Side-chain substitutions in an antibody Fv designed against Piroplasmida SUI1

The target is the translation initiation factor SUI1 from Piroplasmida, possibly a single domain of the protein. The site lies mainly in its C-terminal portion, where helical segments and a short strand present hydrophobic side chains among charged ones, and extends to a loop nearer the N-terminus.

Target sequence: MPLEFDITGVTDPFSHSGGSEKGRNNCSSNFVHIRNQQRNGRKSVTTVQGLQDTLDLKKVVRALKKEFSCNGTVISHPEYGPIIQLQGDKRHDVVNFLERENLCSSDQIRLHGA

Starting antibody Fv: VH: QVQLQESGPGLVKPSETLSLTCTVSGFTSSRFYVHWVRQAPGKGLEWLGVIDLSGNAHYNTPFTSRLTISVDTSKNQFSLKLSSVTAADTAVYYCARLTTVYGSHWGQGTLVTVSS VL: EIVLTQSPDFQSVTPKEKVTITCRASQSVGLNLHWYQQKPDQSPKLLIKHASLLMSGIPSRFSGSGSGTDFTLTINSLEAEDAATYYCQQSWDPLWTFGQGTKLEIK

Predicted starting complex, target first:
Amino acid sequence: MPLEFDITGVTDPFSHSGGSEKGRNNCSSNFVHIRNQQRNGRKSVTTVQGLQDTLDLKKVVRALKKEFSCNGTVISHPEYGPIIQLQGDKRHDVVNFLERENLCSSDQIRLHGA
Amino acid sequence: QVQLQESGPGLVKPSETLSLTCTVSGFTSSRFYVHWVRQAPGKGLEWLGVIDLSGNAHYNTPFTSRLTISVDTSKNQFSLKLSSVTAADTAVYYCARLTTVYGSHWGQGTLVTVSS
Amino acid sequence: EIVLTQSPDFQSVTPKEKVTITCRASQSVGLNLHWYQQKPDQSPKLLIKHASLLMSGIPSRFSGSGSGTDFTLTINSLEAEDAATYYCQQSWDPLWTFGQGTKLEIK
Repeated sequence: MPLEFDITGVTDPFSHSGGSEKGRNNCSSNFVHIRNQQRNGRKSVTTVQGLQDTLDLKKVVRALKKEFSCNGTVISHPEYGPIIQLQGDKRHDVVNFLERENLCSSDQIRLHGA
Repeated sequence: QVQLQESGPGLVKPSETLSLTCTVSGFTSSRFYVHWVRQAPGKGLEWLGVIDLSGNAHYNTPFTSRLTISVDTSKNQFSLKLSSVTAADTAVYYCARLTTVYGSHWGQGTLVTVSS
Repeated sequence: EIVLTQSPDFQSVTPKEKVTITCRASQSVGLNLHWYQQKPDQSPKLLIKHASLLMSGIPSRFSGSGSGTDFTLTINSLEAEDAATYYCQQSWDPLWTFGQGTKLEIK
């Protein structure tokens, strides 16, 4: 049975790129958002948003599915681009995987609660 | 396996530039970040900034005008320069690799005293 | 800038008692809140990552909880070796910050 969920959640702040990213502190706008969305009292979905376009996300999802023994896919979101979906609450498992495999830096990760 | 060691002069005169080197061994990843953290005597930890292997640095806001962090990958060395120092810059300075997967790896720290 | 405020600043504690240290963030940091231990004359050591995940080799008497703005570090049965200063640190904002620290001493 397909799951329906709102992957945007509460408002995500968008960095606007209005102006030069000059100076000594360049703001990173490429965050990796890891969320869990409860569909009902028994089911949830973990989403991973914002991985670099250079990554083969289908290969990443295959590795995640194998390591976590769960269902998963990549969906295309009109606003946020490709999003990895995994069955269940895999937020901490995903963070550990992304850091271990160097798929993003730790300072890019936004791990959402609840 | 990752080891970090700070080095540099222990005494710096006011208004001069504090200059430290962090030598790192045990590189295992192309994604490697070195953080600089200081601790004034009897005080808490203060994050100064971070740099990656490409030389991209981010600085804590109060230090953006005085602090430069740099890297020389051919020597596995990371450098910190803090200009126009005062007695308030007296502290133990640490370089560290701060990750959640591999834990935290800190140098032993080096005390820098700013005094006439 | 995200300010982390710990409470208490200092606590003198009898061995075997339960200790609770809090960290309040000036804005939500999700689960990107970490706890460090620093013993006298030593470098800091990461105890707990992402609010509640205990690092390898850390005794199970340590635990963490919370999300968003309110976080807690708990030591369920204090040992003498736990005398140290404890810091929370957030990694939600790229400009990382530490709490001011909580010093625990043994009575």

Nothing here is measured in the laboratory: structures and outcomes alike are computed predictions. Binder residues are labelled VH or VL and numbered sequentially along each chain, and residues without a chain label belong to the target. Each variant is built on the best design so far, called the current lead, and compared with it.

In the starting model, the VL loops lie against target His92 and the stretch from Ile109 to Gly113. CDR-H1 and CDR-H3 cover the region from Glu99 to Ser105, while CDR-H2 meets the loop from Arg24 to Asn26.

Introduced together into the starting design, VH Ala57 to Gly, VL Asn32 to Pro and VL Ser52 to Arg produce a large loss in predicted binding. VL Asn32 in CDR-L1 originally hydrogen bonds to the backbone of Ile109 and Leu111, whereas VH Ala57 and VL Ser52 only graze Arg24 and His92, respectively. The variant cannot be placed reliably on the target. Proline lacks the amide that makes those bonds, a plausible cause, although the substitutions are not separated.

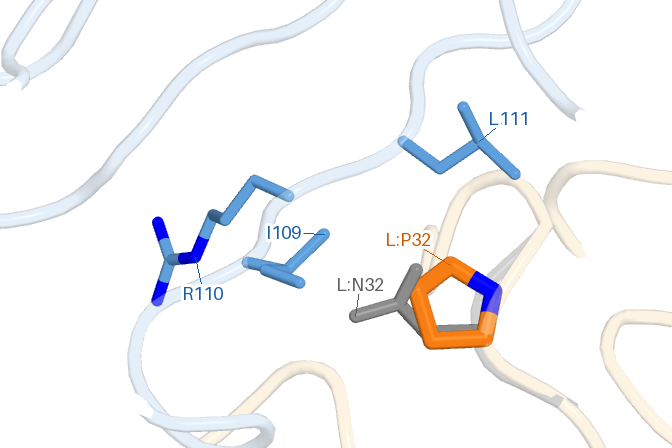
VL Asn32 to Pro is overlaid on the earlier pose near Ile109, Arg110 and Leu111, with the old side chain gray, the new one orange and target residues blue. These views use one predicted model apiece and draw its polar contacts as dashes; the text goes by what most predictions agree on, which may be fewer bonds.

For the variant combining VL Leu31 to Ile and VL Leu53 to Ile, predicted affinity is much lower than for the current lead. VL Leu31 forms a backbone-to-backbone hydrogen bond with Leu111 and rests against Leu111, His112 and Gly113, while VL Leu53 in CDR-L2 contacts His92. No dependable pose emerges for the variant. Isoleucine branches closer to the backbone than leucine and may fit poorly at either position.

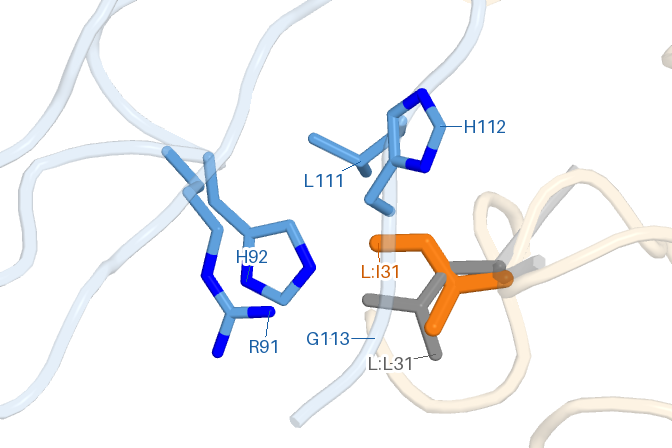
VL Leu31 to Ile is superimposed on the earlier pose beside His92, Leu111, His112 and Gly113.

The variant with VL Leu31 to Met, VL Ser91 to Trp and VL Trp96 to Lys gives roughly unchanged predicted affinity and is not carried forward. VL Met31 keeps the backbone bond to Leu111 and contacts His92, Leu111 and Gly113. In CDR-L3, VL Trp91 lies against Ser106 and Asp107, whereas the serine only brushes Ile109. VL Lys96 turns a marginal contact with Asp107 into a salt bridge, but sits near the like charge of Arg110. VL Asn32 also gains packing against Leu111 and loses its bond to Ile109, so gains and losses may cancel.

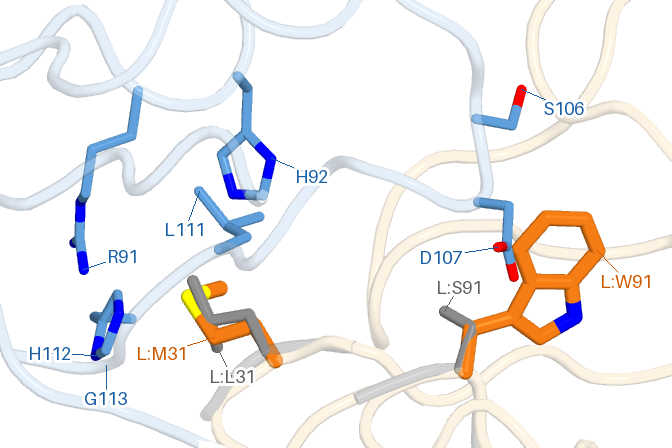
VL Leu31 to Met and VL Ser91 to Trp are shown with His92, Ser106, Asp107, Leu111 and Gly113.

VH His58 to Tyr is expected to lower affinity for the target. This CDR-H2 histidine sits against Asn26 and hydrogen bonds to its backbone. The larger tyrosine may be unable to reproduce that geometry, but the variant's placement is too uncertain to assign new contacts.

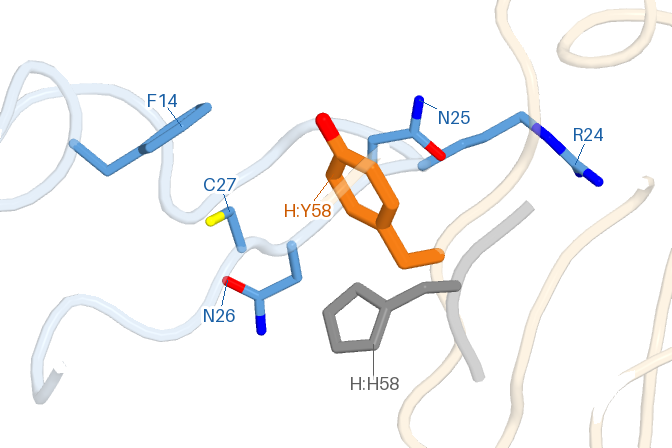
VH His58 to Tyr is shown near Phe14 and the target loop from Arg24 to Cys27.

Introduced into the current lead, VL Asn32 to Tyr produces a large loss in predicted binding. The modelled complex is unreliable, but here the substitution stands alone. It suggests that the backbone of Ile109 and Leu111 needs a compact hydrogen-bonding partner, which a bulky aromatic ring cannot replace.

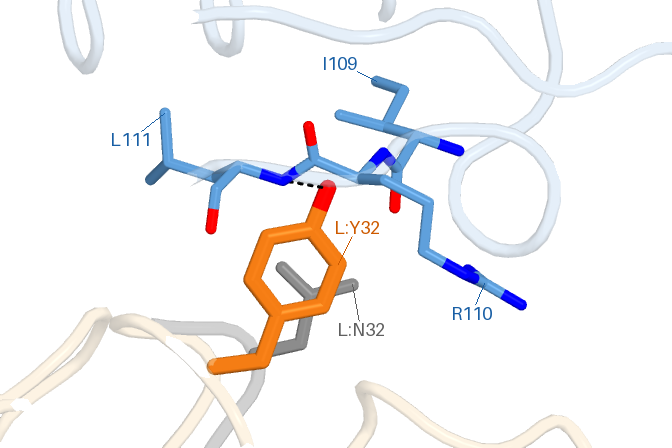
VL Asn32 to Tyr is shown beside Ile109, Arg110 and Leu111.

With VH Tyr33 to Phe, predicted affinity is lower than for the current lead. The tyrosine, in CDR-H1, rests against Ser105, and the substitution removes only its hydroxyl. The variant has no well-defined pose, and the contacts do not explain the loss in this background.

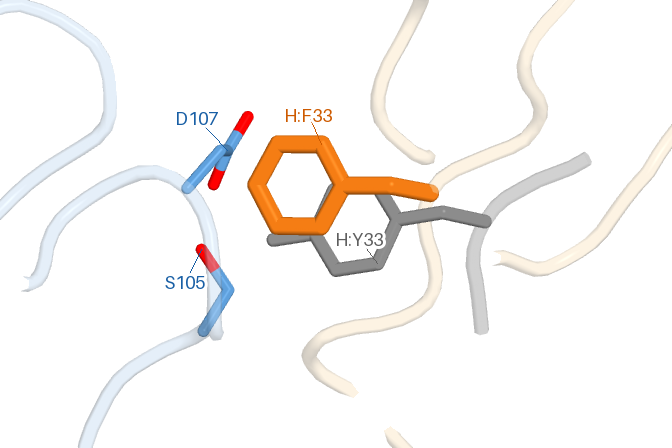
VH Tyr33 to Phe is shown with Ser105 and Asp107.

The variant pairing VL Gly30 to Gln with VL Trp92 to Pro gives a predicted loss of affinity. VL Gly30 makes only glancing contact with Leu111 and Gly113, while VL Trp92 lies against Arg110 and His112 and hydrogen bonds to Arg110 through its backbone. The new contacts are uncertain. Proline removes the aromatic surface and constrains the backbone, and glutamine adds bulk to CDR-L1, so either could contribute.

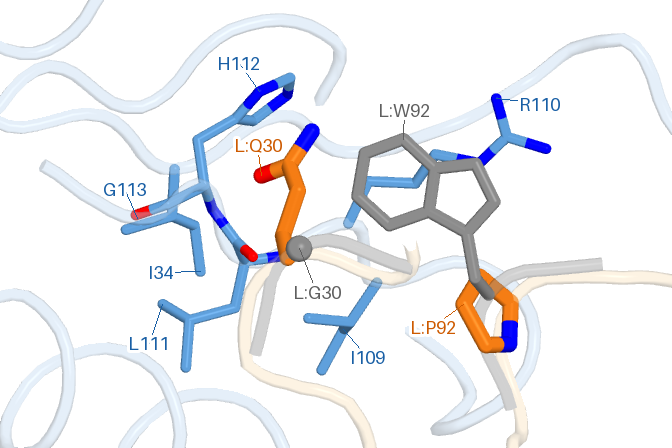
VL Trp92 to Pro and VL Gly30 to Gln are overlaid on the earlier pose along Ile109 to Gly113.

VL His50 to Trp is expected to raise affinity greatly. The CDR-L2 histidine contacts only Leu111, whereas the tryptophan spans Val95, Ile109 and Leu111, and its backbone hydrogen bonds to His92. The larger indole probably covers this hydrophobic patch more completely, outweighing the loss of a hydrogen bond between VH Ser29 and Asn102. This variant becomes the current lead.

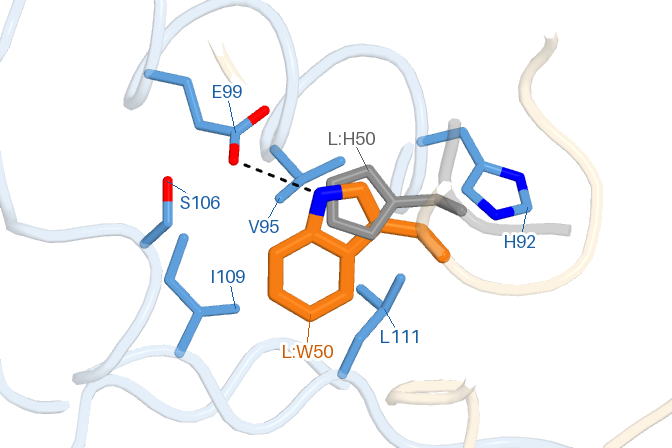
VL His50 to Trp is shown with His92, Val95, Ile109 and Leu111.

Introduced into this lead, VH His58 to Gly, VL Leu31 to Ile and VL Trp50 to His produce a large loss in predicted binding. In the lead, VH His58 contacts Asn25 and Cys27, packing that glycine has no side chain to supply. The variant also alters the leucine beside Leu111 and gives up the indole on the hydrophobic patch. No trustworthy pose results, and the reversal at VL position 50 probably accounts for at least part of the loss.

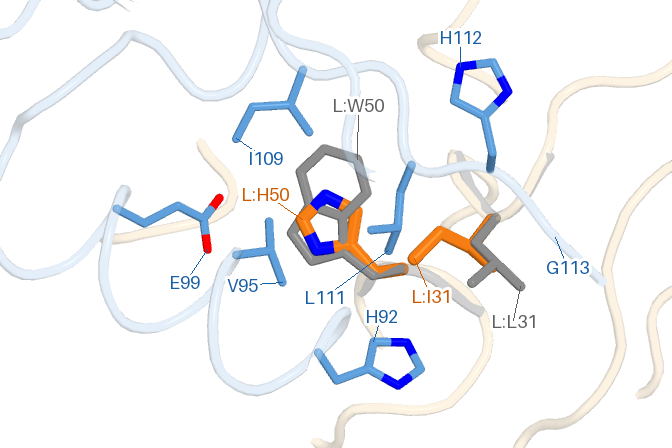
VL Trp50 to His and VL Leu31 to Ile are superimposed on the earlier pose near His92, Val95, Ile109, Leu111 and His112.

For the variant combining VH Tyr33 to Phe and VH Ser54 to Asn, predicted affinity is higher than for the current lead. In that lead, VH Tyr33 only skims Ser105 and Asp107, while the phenylalanine settles against both. VH position 54 in CDR-H2 makes no persistent target contact before or after. Because the phenylalanine alone is unfavorable in the starting design, the gain may depend on the VL Trp50 background or on an indirect effect of VH Asn54. Both substitutions are carried forward.

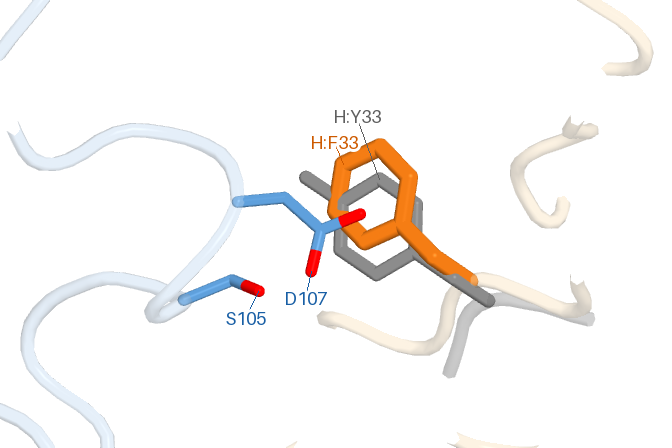
VH Tyr33 to Phe is shown near Ser105 and Asp107, with the previous binder overlaid on the new pose.

The variant VL Leu31 to Ala gives a large predicted loss of affinity. Alanine retains the backbone hydrogen bond and packing with Leu111, but no longer reaches His112 or Gly113. The backbone bond therefore appears insufficient without a longer side chain to cover the target's C-terminal residues.

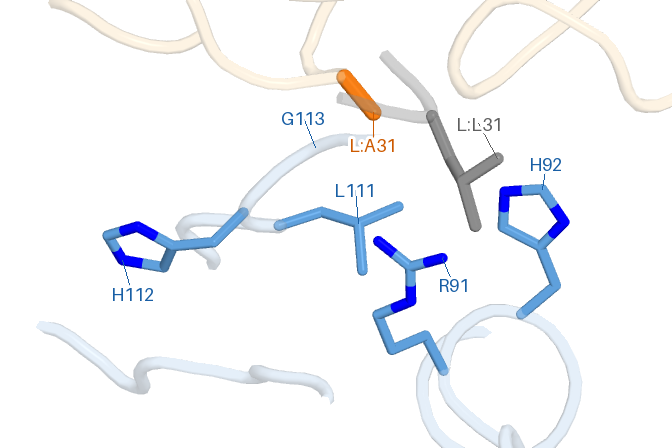
VL Leu31 to Ala is shown with His92, Leu111, His112 and Gly113.

Together, VH His35 to Lys, VH Thr99 to Val and VH Val101 to His are expected to raise affinity. At VH position 35 in CDR-H1, a hydrogen bond to Asp107 becomes a salt bridge. In CDR-H3, VH Val99 keeps the threonine's packing against Ser106 and adds a hydrogen bond to it from its own backbone. VH His101 contacts Glu99 and Arg100, whereas the valine in the lead reaches only Glu99. Charge pairing and broader packing may both help, and the three substitutions pass into the current lead as a group.

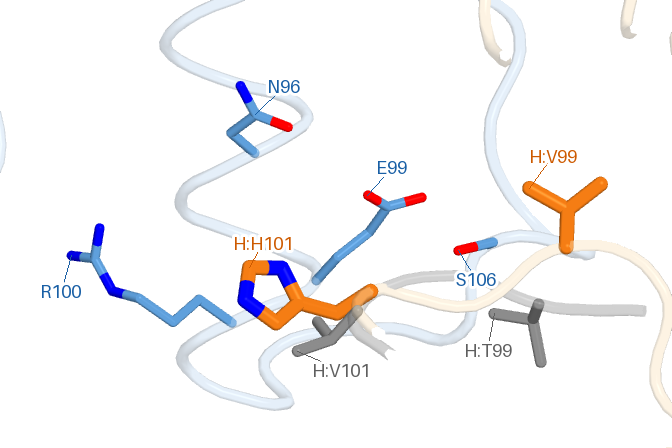
VH Thr99 to Val and VH Val101 to His are shown near Glu99, Arg100 and Ser106, with the previous binder overlaid on the new pose.

Introduced into the current lead, VL Val29 to Leu, VL Lys49 to Tyr and VL Leu95 to Tyr produce a large loss in predicted binding. The framework residue VL Lys49 forms a salt bridge with Glu99 in the lead, while VL Val29 scarcely meets Leu111 and VL Leu95 has no stable target contact. Removing the positive charge is a plausible cause, but the variant's position is unresolved, and the other substitutions could disturb their loops.

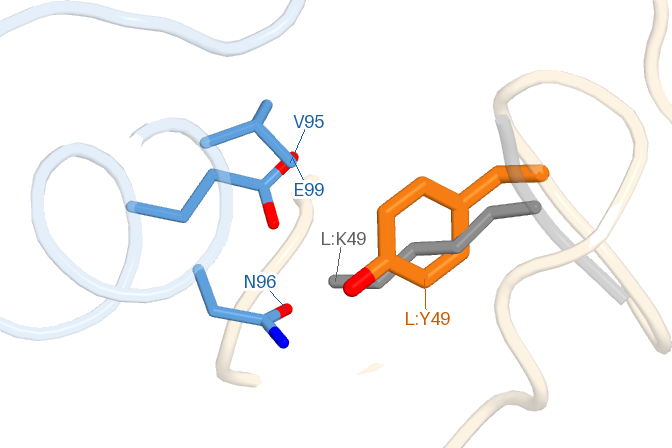
VL Lys49 to Tyr is overlaid on the earlier pose beside Val95, Asn96 and Glu99.

With VL Leu31 to Ile, VL Lys49 to Arg and VL Ser91 to Arg, predicted affinity is much lower than for the current lead. No reliable complex is obtained. Arginine preserves the charge facing Glu99 but changes its geometry, and at VL position 91 it puts a large cation where serine lightly touches Ile109. The isoleucine near Leu111 again accompanies a large loss, although its own effect is not isolated.

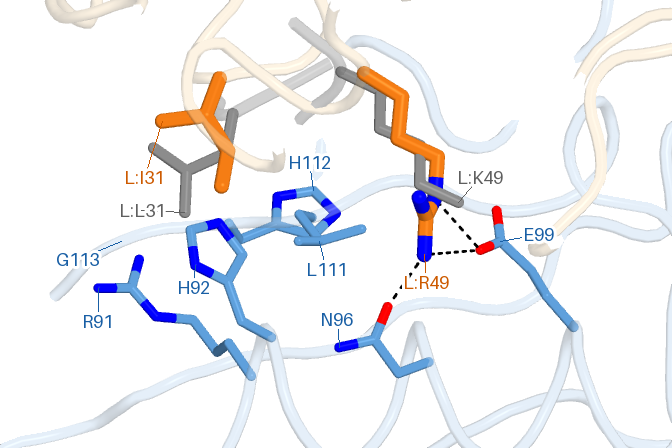
VL Leu31 to Ile and VL Lys49 to Arg are shown with Asn96, Glu99, Leu111 and His112.

The variant VL Gly30 to Ile gives a large predicted loss of affinity. The glycine hardly contacts Leu111 and Gly113, whereas isoleucine presses against His112 and Gly113, and VH Phe33 gains contact with Gln108. However, VL Leu31 loses its backbone bond to Leu111, and VL Trp50 loses its packing against Ser106. The added bulk probably shifts CDR-L1 out of alignment with the target strand.

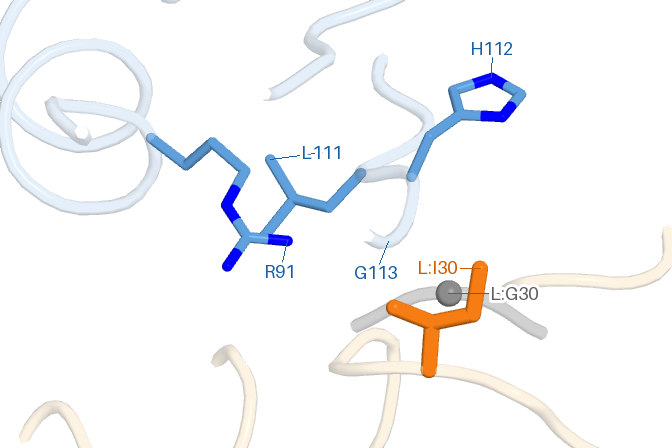
VL Gly30 to Ile is shown with Arg91, Leu111, His112 and Gly113.

VH His101 to Gly with VL Trp92 to Thr is expected to lower affinity sharply. The pair removes one ring from Glu99 and Arg100 and another from Arg110 and His112, and leaves the binding orientation uncertain. Lost packing at either site could be responsible, and the current lead is retained.

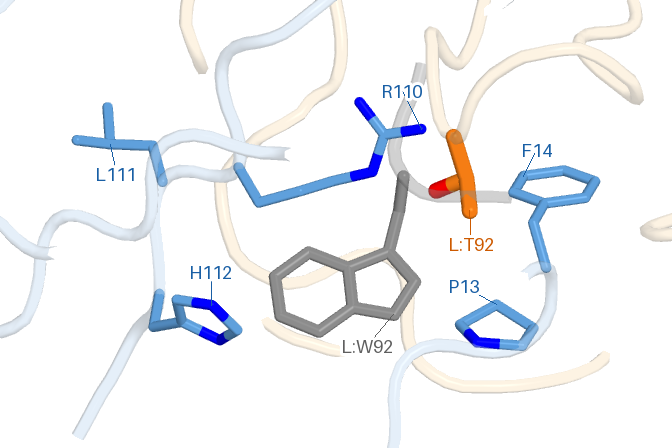
VL Trp92 to Thr is shown near Phe14, Arg110, Leu111 and His112.

The best design overall carries VL His50 to Trp together with VH Tyr33 to Phe, VH His35 to Lys, VH Ser54 to Asn, VH Thr99 to Val and VH Val101 to His. Its interface is modelled with confidence, and its predicted binding is far better than that of the starting design.

Final Fv: VH: QVQLQESGPGLVKPSETLSLTCTVSGFTSSRFFVKWVRQAPGKGLEWLGVIDLNGNAHYNTPFTSRLTISVDTSKNQFSLKLSSVTAADTAVYYCARLVTHYGSHWGQGTLVTVSS VL: EIVLTQSPDFQSVTPKEKVTITCRASQSVGLNLHWYQQKPDQSPKLLIKWASLLMSGIPSRFSGSGSGTDFTLTINSLEAEDAATYYCQQSWDPLWTFGQGTKLEIK

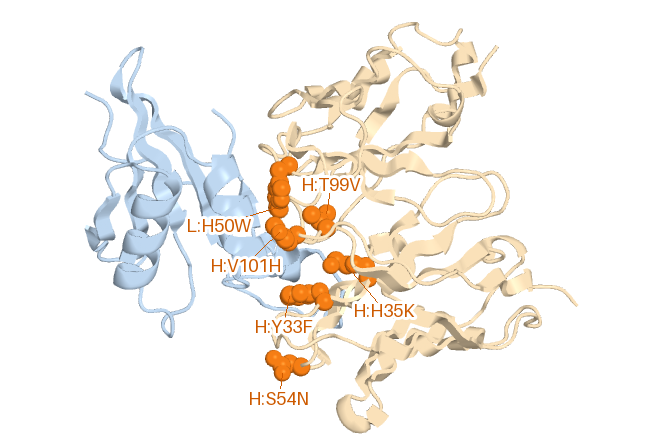
The whole final complex is shown with the target pale blue, the binder pale orange and side chains that differ from the start as orange spheres.

For this target, the predictions favor a large aromatic side chain at VL position 50 over Val95, Ile109 and Leu111, where tryptophan gives the only gain traced to a single substitution. They also favor a close fit between CDR-L1 and the target strand, with glycine at VL position 30, a long nonpolar side chain at VL position 31 and asparagine bonding to the target backbone at VL position 32. Leucine suits VL position 31, and methionine is tolerated in one combination. At the target's N-terminal loop, VH His58 is preferred to tyrosine.

With less certainty, because the evidence comes from combined substitutions, the predictions favor lysines at VH position 35 and VL position 49 opposite Asp107 and Glu99. The same holds for rings at VL position 92 against Arg110 and His112 and at VH position 101 against Glu99 and Arg100, and for VH Val99 against Ser106. The choice of aromatic residue at VH position 33 appears to depend on context. The predictions argue most directly against bulk at VL positions 30 and 32 and against shortening VL Leu31, and more tentatively against isoleucine at VL position 31 or proline at hydrogen-bonding loop positions.